# Antibody substitutions against a CopG-family ribbon-helix-helix protein

An arginine, its long charged side chain set among aromatic and aliphatic neighbors, marks a helical surface of the CopG-family ribbon-helix-helix protein from *Sporolituus thermophilus*, the target of this antibody Fv. All structures and outcomes here are computed, and none has been tested experimentally.

Target sequence: MEEKVSFRVTAEQKNRLMRLADLTNKSLSDYARDAALSFSTNCDSDFAKIEKITNDILADIIYIKKFQYVVTRLALFIVNEYTKDSKKTMEYFHEILADANEKFDEKGE

Starting Fv: VH: EVQLVESGGGLVQPGGSLRLSCAASGFKIRDYDSTWVRQAPGKGLEWVSVINLFGVTDYADSVKGRFTISRHNSKNTLFLQMNSLRAEDTAVYYCARDGLFGDMDVWGQGTTVTVSS VL: DIQMTQSPSSLSASVGDRVTITCRASQSVLKFLNWYQQKPGKAPKLLIFAADNLETGAPSRFSGSGSGTDFTLTISSLQPEDFATYYCQQHDLLGYSTFGQGTKLEIK

Structure prediction before any mutation:
């Protein structure tokens, strides 16, 4: 037993649907039914893809932050071994950090 | 004047929870690493947790999964959320400011946590 | 996991003595080794950072040396206010840290 579903569209929308159906070698009715029934599946698949990409990006960000911290520590160790002035090195680092934070805040407007 | 002040200690039953706070003044907490260190009665110092200046956290194995370090930069305050507390968590808890050599140059006065039935 | 072993665990000494406390790491910590003094009922106080740098305000009779695995804290002439517990502390590249078990310095 087949049932009928119908909906109203503008003339422009109908012509567009007809062109899309023709491009896929389908009747107007077959194209519209197939597109409507696949919408929920495409949304669920898109959410799954977005979740995976988001989790991958978060893992990469954590890794980058750890590497950045290690590089910062090694640079300060090298400067300390060369200058033997750890207090001045740390003061300069904090001045640079504070200046960078202010400039980023200004750009954030 | 650079200062750290802990609060939130107290008596709690095993399995309970407590939230410690550490208010910083005279410097911006976002510019340093921040650390919790504890000391059980009559015992030595035990490192508990760190949050580094980039927001990466780490924990001693004895508290991992139960404790959560966090900070609120606009309030200039460090926190330690302690869950599933055990008798062996009984200690004075200090917060400290760390330089990038791990040098804890500013310490709070400590807050006492007692976990007992 | 890096273990820190201090020697001795306790020490009796007289005012004016030269005192040496050692700290050994189970693996190299480069120069990321700090020393603290703690008096009863007080928070610890930083004395030496990065193995051999004297903290501002710490007495000049305190000095540190070493790198890698073996480190030494020296008090050149012991004063009455130096009777306390001393801790070494290592700090890895990711910010994980461990303390030695402490050395209690007592009056003889």
């Amino acid at each position: 037993m087949e049932e009928k579903v119908s909906f109203r569209v503008t003339a422009e929308q109908k012509n567009r649907l007809m062109r899309l159906a023709d491009l896929t070698n389908k009747s107007l009715s077959d194209y519209a039914r197939d597109a409507a029934l696949s919408f929920s599946t495409n949304c669920d698949s898109d959410f799954a893809k977005i979740e995976k990409i988001t989790n991958d990006i978060l893992a990469d960000i954590i890794y980058i932050k750890k590497f950045q911290y290690v590089v910062t520590r090694l640079a300060l160790f090298i400067v300390n071994e060369y200058t033997k002035d750890s207090k001045k090195t740390m003061e300069y680092f904090h001045e640079i950090l504070a200046d960078a934070n202010e400039k980023f805040d200004e750009k954030g407007e | 004047e650079v200062q750290l002040v802990e609060s939130g200690g107290g008596l709690v039953q095993p399995g309970g929870s407590l939230r410690l706070s550490c208010a910083a003044s005279g410097f911006k907490i976002r510019d340093y690493d921040s650390t919790w260190v504890r000391q059980a009665p009559g015992k030595g110092l035990e490192w508990v947790s760190v949050i580094n200046l980039f927001g990466v956290t780490d924990y001693a194995d004895s508290v991992k999964g139960r404790f959560t370090i966090s900070r609120h930069n606009s309030k200039n305050t460090l926190f330690l959320q302690m869950n599933s507390l055990r008798a062996e968590d009984t200690a004075v808890y200090y917060c400290a400011r760390d330089g990038l050599f791990g040098d804890m140059d500013v310490w709070g006065q400590g807050t006492t946590v007692t976990v007992s039935s | 996991d890096i273990q820190m072993t201090q020697s001795p665990s306790s020490l009796s000494a007289s005012v004016g003595d030269r005192v040496t406390i050692t700290c050994r790491a189970s693996q190299s910590v480069l120069k990321f080794l700090n020393w603290y003094q703690q008096k009863p009922g007080k928070a610890p106080k930083l004395l030496i950072f990065a193995a051999d740098n004297l903290e501002t305000g710490a007495p000049s009779r305190f000095s540190g040396s070493g790198s890698g695995t073996d480190f030494t804290l020296t008090i050149s002439s012991l004063q009455p206010e130096d009777f306390a517990t001393y801790y070494c502390q290592q700090h890895d590249l990711l910010g994980y840290s461990t303390f030695g078990q402490g050395t209690k310095l007592e009056i003889k």

HC and LC denote the antibody's heavy and light chains, each numbered sequentially, and residues without either label belong to the target. Each mutant is built on and compared with the baseline, the best design so far. The first baseline is the starting Fv, which cannot be placed reliably on the target.

## 1. HC Asp31Asn/Gly99Thr

Predicted affinity improves after HC Asp31Asn/Gly99Thr, and the Fv now takes a defined position. HC Asn31 in CDR-H1 rests against His94 and hydrogen-bonds to it through the backbone, while HC Thr99 in CDR-H3 grazes Met90. Removing a charge or stiffening a loop could each help, but their effects cannot be separated. Both substitutions enter the baseline.

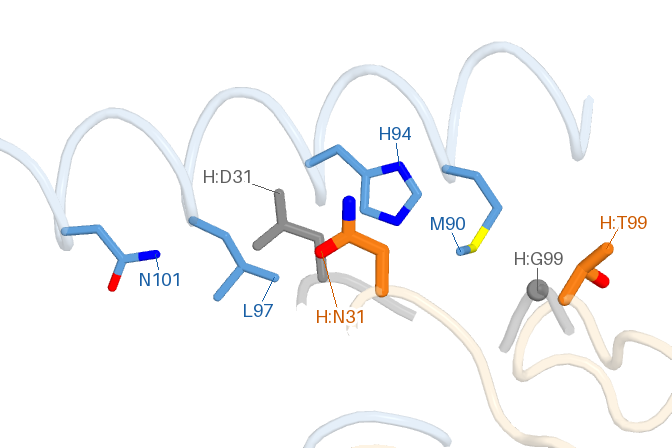
HC Asp31Asn/Gly99Thr near Met90, His94, Leu97 and Asn101, with old side chains gray, new ones orange and target residues blue. Only one of the repeated predictions is pictured each time, with dashes for its possible hydrogen bonds; the description keeps to bonds found in a majority of the models.

## 2. LC His91Phe

For LC His91Phe, modelled affinity holds steady. This CDR-L3 position trades a hydrogen bond to Arg73 for ring packing against Arg73 and Phe77, apparently an even exchange. The baseline keeps histidine.

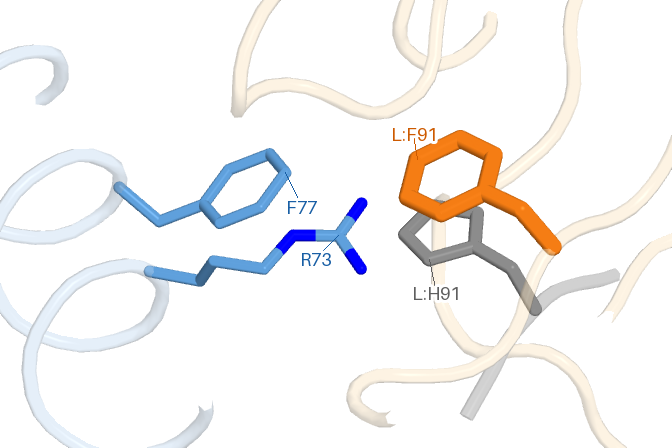
LC His91Phe beside Arg73 and Phe77.

## 3. HC Tyr32His/Leu100Glu and LC Asn53Tyr

The variant combining HC Tyr32His/Leu100Glu with LC Asn53Tyr is predicted to bind worse, and its placement becomes uncertain. In the baseline, HC Tyr32 lies against His94, LC Asn53 brushes Asn80, and HC Leu100 contacts Leu76 and Phe93 while its backbone bonds to Arg73. Putting a carboxylate on that hydrophobic patch is a plausible cause, though it is not tested alone. None is retained.

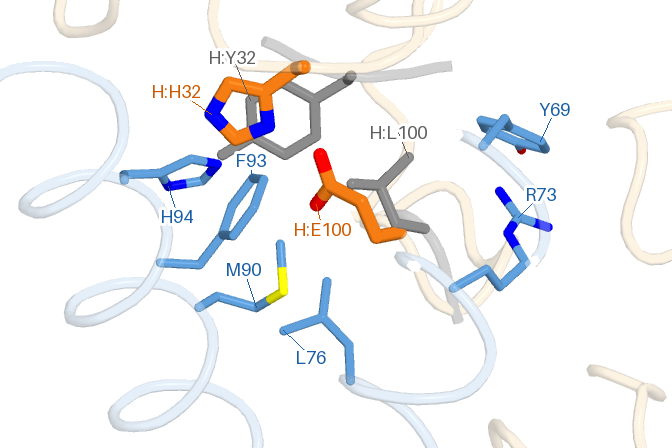
HC Leu100Glu/Tyr32His with Tyr69, Arg73, Leu76, Met90, Phe93 and His94.

## 4. HC Asp33Met

Against the baseline, HC Asp33Met is weaker in the prediction and has no dependable binding position. The CDR-H1 aspartate both touches Tyr69 and hydrogen-bonds to it. Methionine is longer and a poor hydrogen-bond partner, which suggests that a short polar group suits this spot. Aspartate stays.

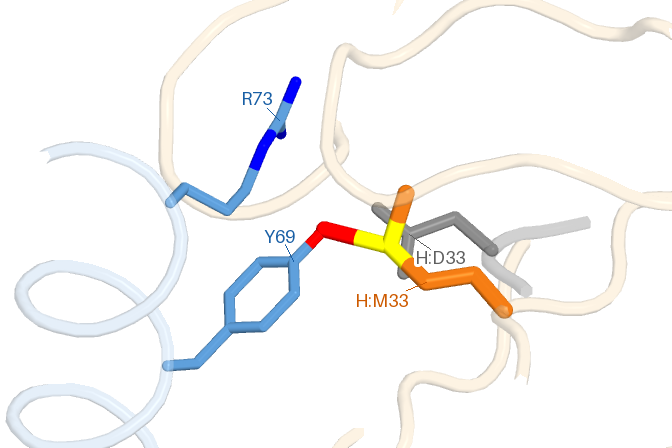
HC Asp33Met near Tyr69 and Arg73.

## 5. HC Phe101Trp

Computed affinity after HC Phe101Trp is greatly improved. Both CDR-H3 rings contact Leu76, Asn80, Ser86 and Met90. Tryptophan gives up Phe77 and Thr89 but adds a hydrogen bond to the Ser86 backbone, a bond that an indole NH can donate and a phenyl ring cannot. That anchor may help seat the whole Fv: HC Arg30 gains a bond to Asn101, HC Leu53 meets Tyr69 and HC Phe54 meets Leu97, although LC Phe32 leaves Phe77 and LC Leu94 leaves Lys66. Tryptophan is carried forward.

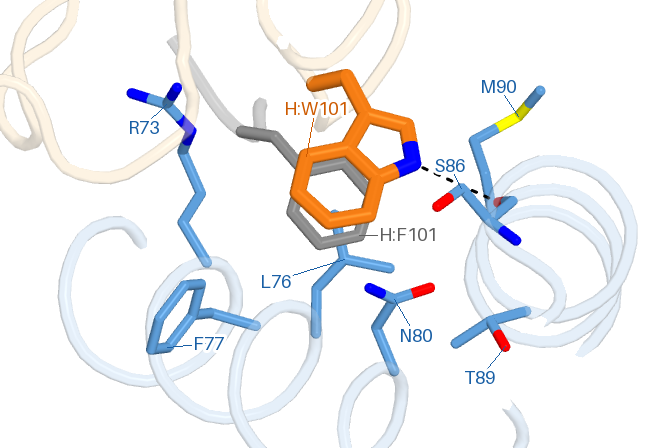
HC Phe101Trp among Arg73, Leu76, Phe77, Asn80, Ser86, Thr89 and Met90.

## 6. HC Asn31Ser

With HC Asn31Ser, predicted affinity declines. Serine preserves the backbone bond to His94 and the contact with Ala98 but loses asparagine's hydrogen bond to Asn101, probably for lack of reach. HC Arg30 also loses its bond to Asn101, and HC Leu53 parts from Tyr69. Asparagine remains.

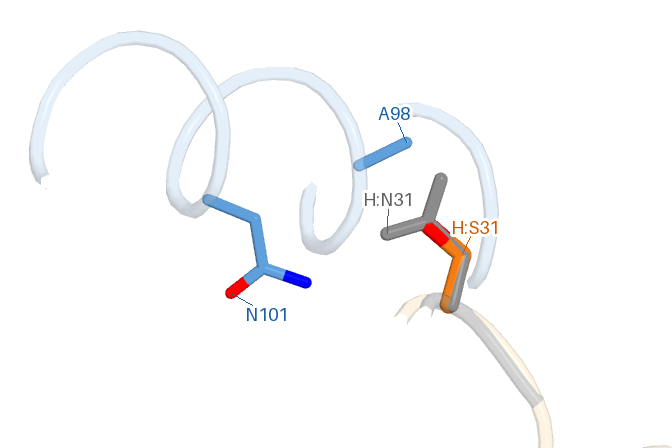
HC Asn31Ser beside Ala98 and Asn101.

## 7. HC Asp98Asn and LC Leu93Lys

The variant with HC Asp98Asn and LC Leu93Lys is expected to bind about as well as the baseline. HC position 98 only skims His94 with either residue. In CDR-L3, lysine keeps leucine's contact with Val70, presumably through its aliphatic stem, but loses Leu74. LC His91 switches its hydrogen bond from Arg73 to Tyr69, and LC Leu94 moves from Val70 to Lys66. Neither substitution is kept.

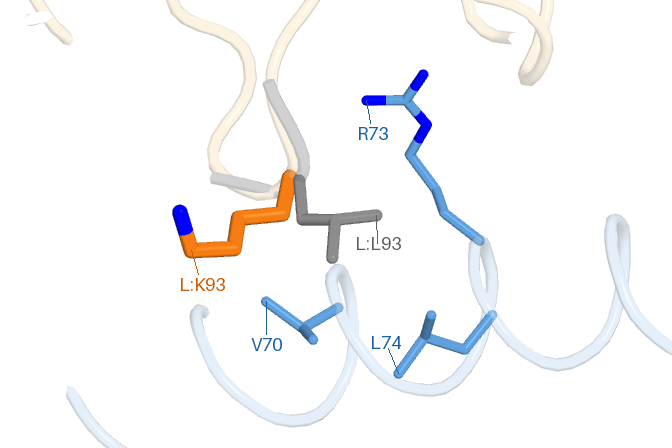
LC Leu93Lys with Val70, Arg73 and Leu74.

## 8. HC Arg30Lys/Trp101Phe

Compared with the baseline, HC Arg30Lys/Trp101Phe is predicted to be much weaker. HC Arg30 forms a salt bridge with Asp105 and a hydrogen bond with Asn101, whereas lysine, lacking the broad guanidinium group, only grazes Asn101. HC Asn31 loses its bond to Asn101 too. HC Phe101 regains Phe77 and Thr89 but forfeits the Ser86 backbone bond. Mutant 5 implies that this reversion is costly in itself, so the lysine's share is uncertain. Both are discarded.

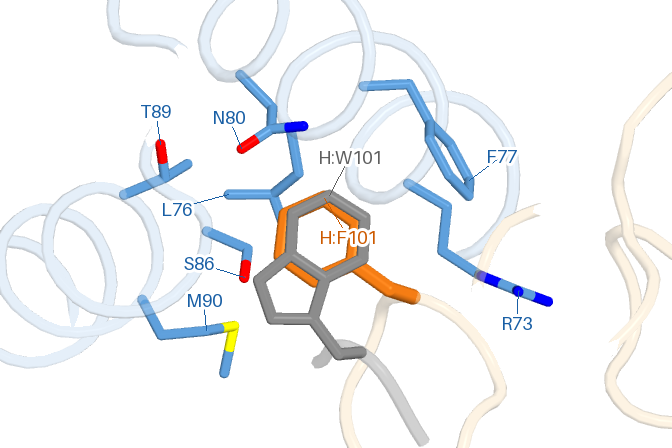
HC Trp101Phe with Arg73, Leu76, Phe77, Asn80, Ser86, Thr89 and Met90.

## 9. HC Phe54Tyr

Modelled affinity is essentially unchanged after HC Phe54Tyr. Either CDR-H2 ring lies against Gln68 and Tyr69. Tyrosine adds a hydrogen bond to Thr72 and loses the contact with Leu97, changes that seem to cancel. Phenylalanine stays.

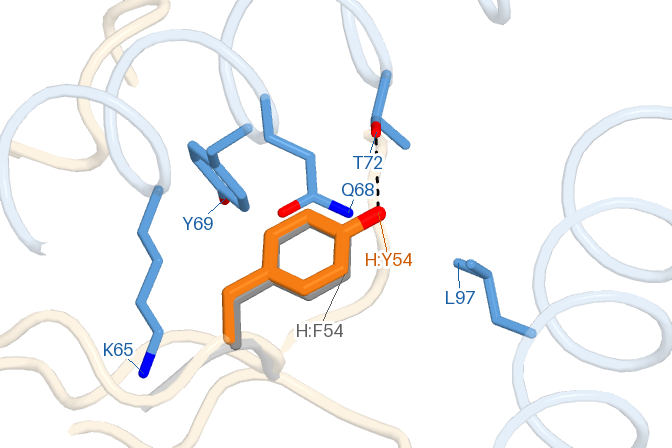
HC Phe54Tyr near Lys65, Gln68, Tyr69, Thr72 and Leu97.

## 10. HC Asp98Thr and LC Asn53Ser/His91Ser

For HC Asp98Thr with LC Asn53Ser/His91Ser, predicted affinity improves. HC Thr98 makes no lasting target contact, where aspartate brushed His94. LC Ser53 maintains asparagine's hydrogen bond to Ser86. LC Ser91 still bonds to Arg73 but sheds histidine's backbone bond to it and the packing against Tyr69 and Arg73, while LC Leu94 gains Lys66. These contacts do not readily explain the gain, and no substitution can be credited alone. All three join the baseline.

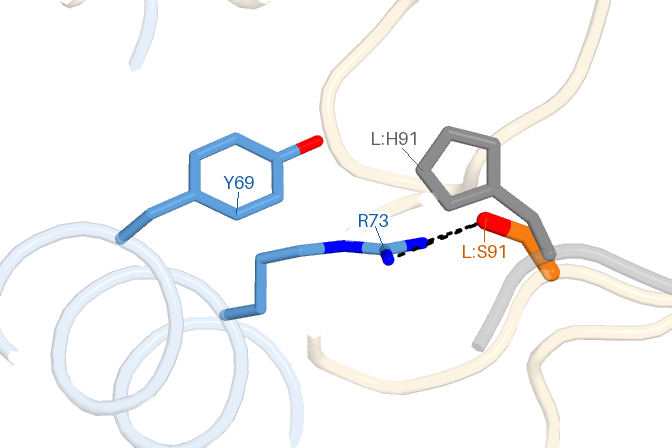
LC His91Ser beside Tyr69 and Arg73.

## 11. LC Phe49Pro/Thr56Ala

The LC Phe49Pro/Thr56Ala variant binds about equally in the model. Proline abandons the framework phenylalanine's contacts with Ser86 and Lys87, and the bond from LC Ser53 to Ser86 disappears. LC position 56 remains in marginal contact with Lys87. This light-chain edge therefore appears to contribute little. The baseline is unchanged.

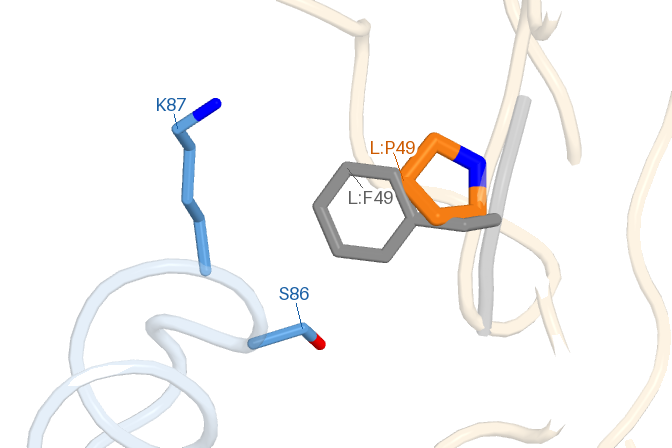
LC Phe49Pro near Ser86 and Lys87.

## 12. HC Thr99Asp/Trp101Phe

Relative to the baseline, HC Thr99Asp/Trp101Phe has weaker computed binding. Aspartate keeps threonine's contact with Met90 but loses His94, and phenylalanine again lacks the Ser86 backbone bond. The His94 hydrogen bond from HC Asn31 is lost as one from HC Tyr32 appears, among other shifts. Removing tryptophan may account for the decline, leaving aspartate's effect unresolved. Neither is adopted.

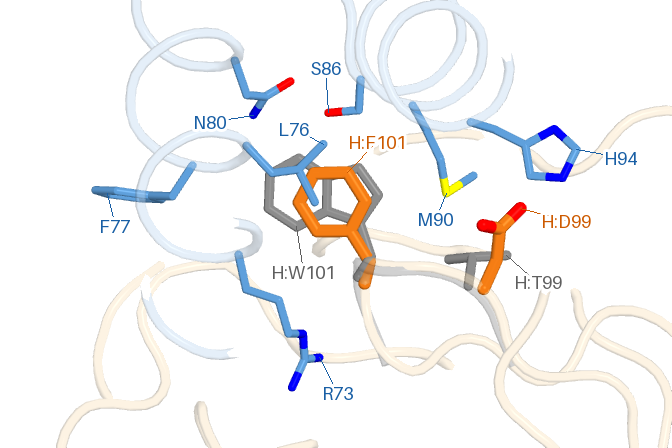
HC Trp101Phe/Thr99Asp with Arg73, Leu76, Phe77, Asn80, Ser86, Met90 and His94.

## 13. HC Tyr32Gly/Gly102Lys

Predicted affinity after HC Tyr32Gly/Gly102Lys is sharply reduced, and the model no longer settles on a placement. Glycine removes the ring that rested on His94. Lysine introduces bulk and positive charge where HC Gly102 just reached Arg73, which could cause crowding or repulsion. Either substitution might be responsible, and both are dropped.

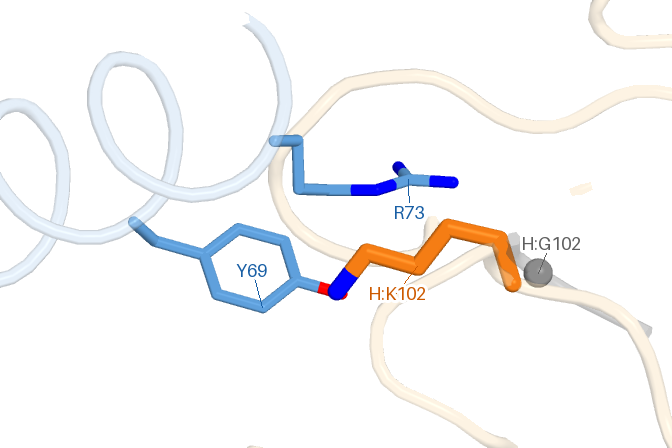
HC Gly102Lys near Tyr69 and Arg73, with the variant overlaid on the earlier design's pose.

## 14. LC Phe49Trp

For LC Phe49Trp, modelled affinity declines. The larger ring keeps Ser86 and Lys87 and adds Met90, but HC Trp101 loses both its packing and its hydrogen bond at Ser86. Extra bulk at this edge seems to disturb a more valuable interaction. Phenylalanine remains.

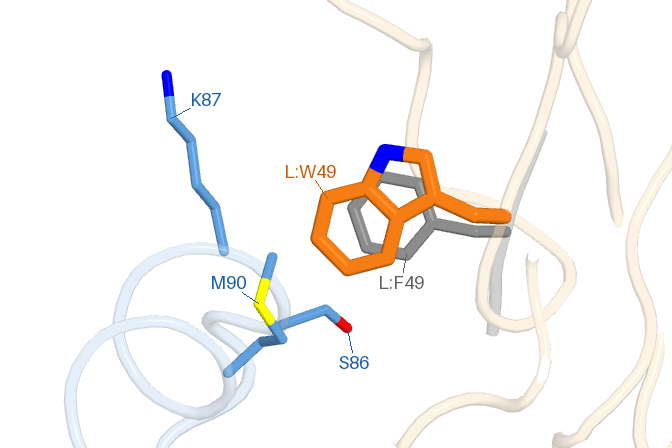
LC Phe49Trp beside Ser86, Lys87 and Met90.

## 15. HC Thr99Arg and LC Phe49Leu/Thr56Val

The variant with HC Thr99Arg and LC Phe49Leu/Thr56Val is predicted to bind about equally. Arginine preserves threonine's contacts with Met90 and His94, and valine still only skims Lys87. LC Leu49 exchanges Ser86 for Met90 without disrupting HC Trp101, consistent with size being the difficulty in mutant 14. LC Lys31 replaces LC Ser53 as a bonding partner of Ser86, and HC Phe54 gains packing against Lys65. None is carried forward.

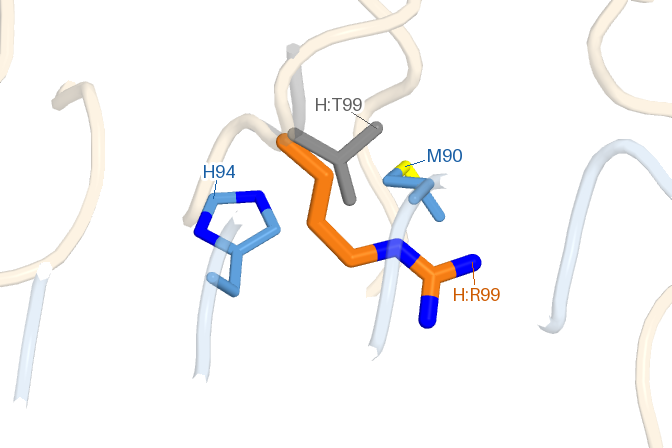
HC Thr99Arg with Met90 and His94.

## What the target favors

The best design is mutant 10, which carries HC Asp31Asn/Asp98Thr/Gly99Thr/Phe101Trp and LC Asn53Ser/His91Ser. It is predicted to bind far better than the starting Fv, through a confidently modelled interface.

Final Fv: VH: EVQLVESGGGLVQPGGSLRLSCAASGFKIRNYDSTWVRQAPGKGLEWVSVINLFGVTDYADSVKGRFTISRHNSKNTLFLQMNSLRAEDTAVYYCARTTLWGDMDVWGQGTTVTVSS VL: DIQMTQSPSSLSASVGDRVTITCRASQSVLKFLNWYQQKPGKAPKLLIFAADSLETGAPSRFSGSGSGTDFTLTISSLQPEDFATYYCQQSDLLGYSTFGQGTKLEIK

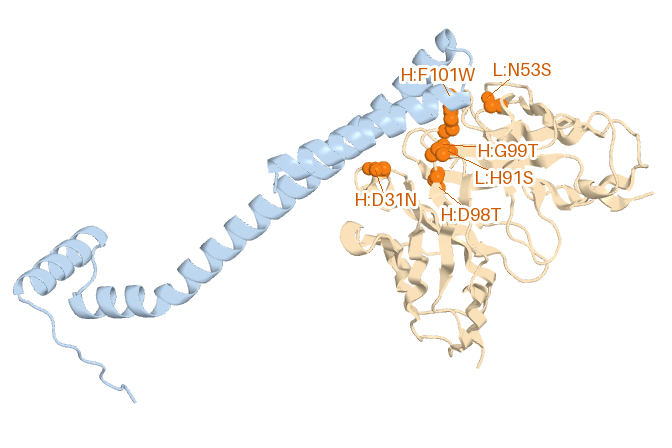
The final complex, with the target pale blue, the Fv pale orange and side chains that differ from the start as orange spheres.

The predictions most clearly favor tryptophan at HC 101, lying against Leu76, Asn80 and Met90 while bonding to the Ser86 backbone. They also favor asparagine at HC 31 to reach Asn101 and aspartate at HC 33 to engage Tyr69. With less direct evidence, they support arginine at HC 30 for Asn101 and Asp105, tyrosine at HC 32 against His94, leucine at HC 100 against Phe93, and glycine at HC 102 beside Arg73.

Elsewhere in the model, HC Lys28 pairs with Glu102, LC Ser91 bonds to Arg73, and LC Leu93 and LC Leu94 cover Val70, though these contacts are not shown to be essential. HC 54 accepts phenylalanine or tyrosine, and HC 98, HC 99 and LC 56 appear permissive.

The predictions disfavor phenylalanine at HC 101, serine at HC 31, methionine at HC 33 and tryptophan at LC 49. Charged residues at HC 100 or HC 102 are suspect, although they appear only alongside other substitutions. Overall, the modelled interface favors hydrophobic packing secured by well-placed hydrogen bonds, with no bulk at the edge that disturbs them.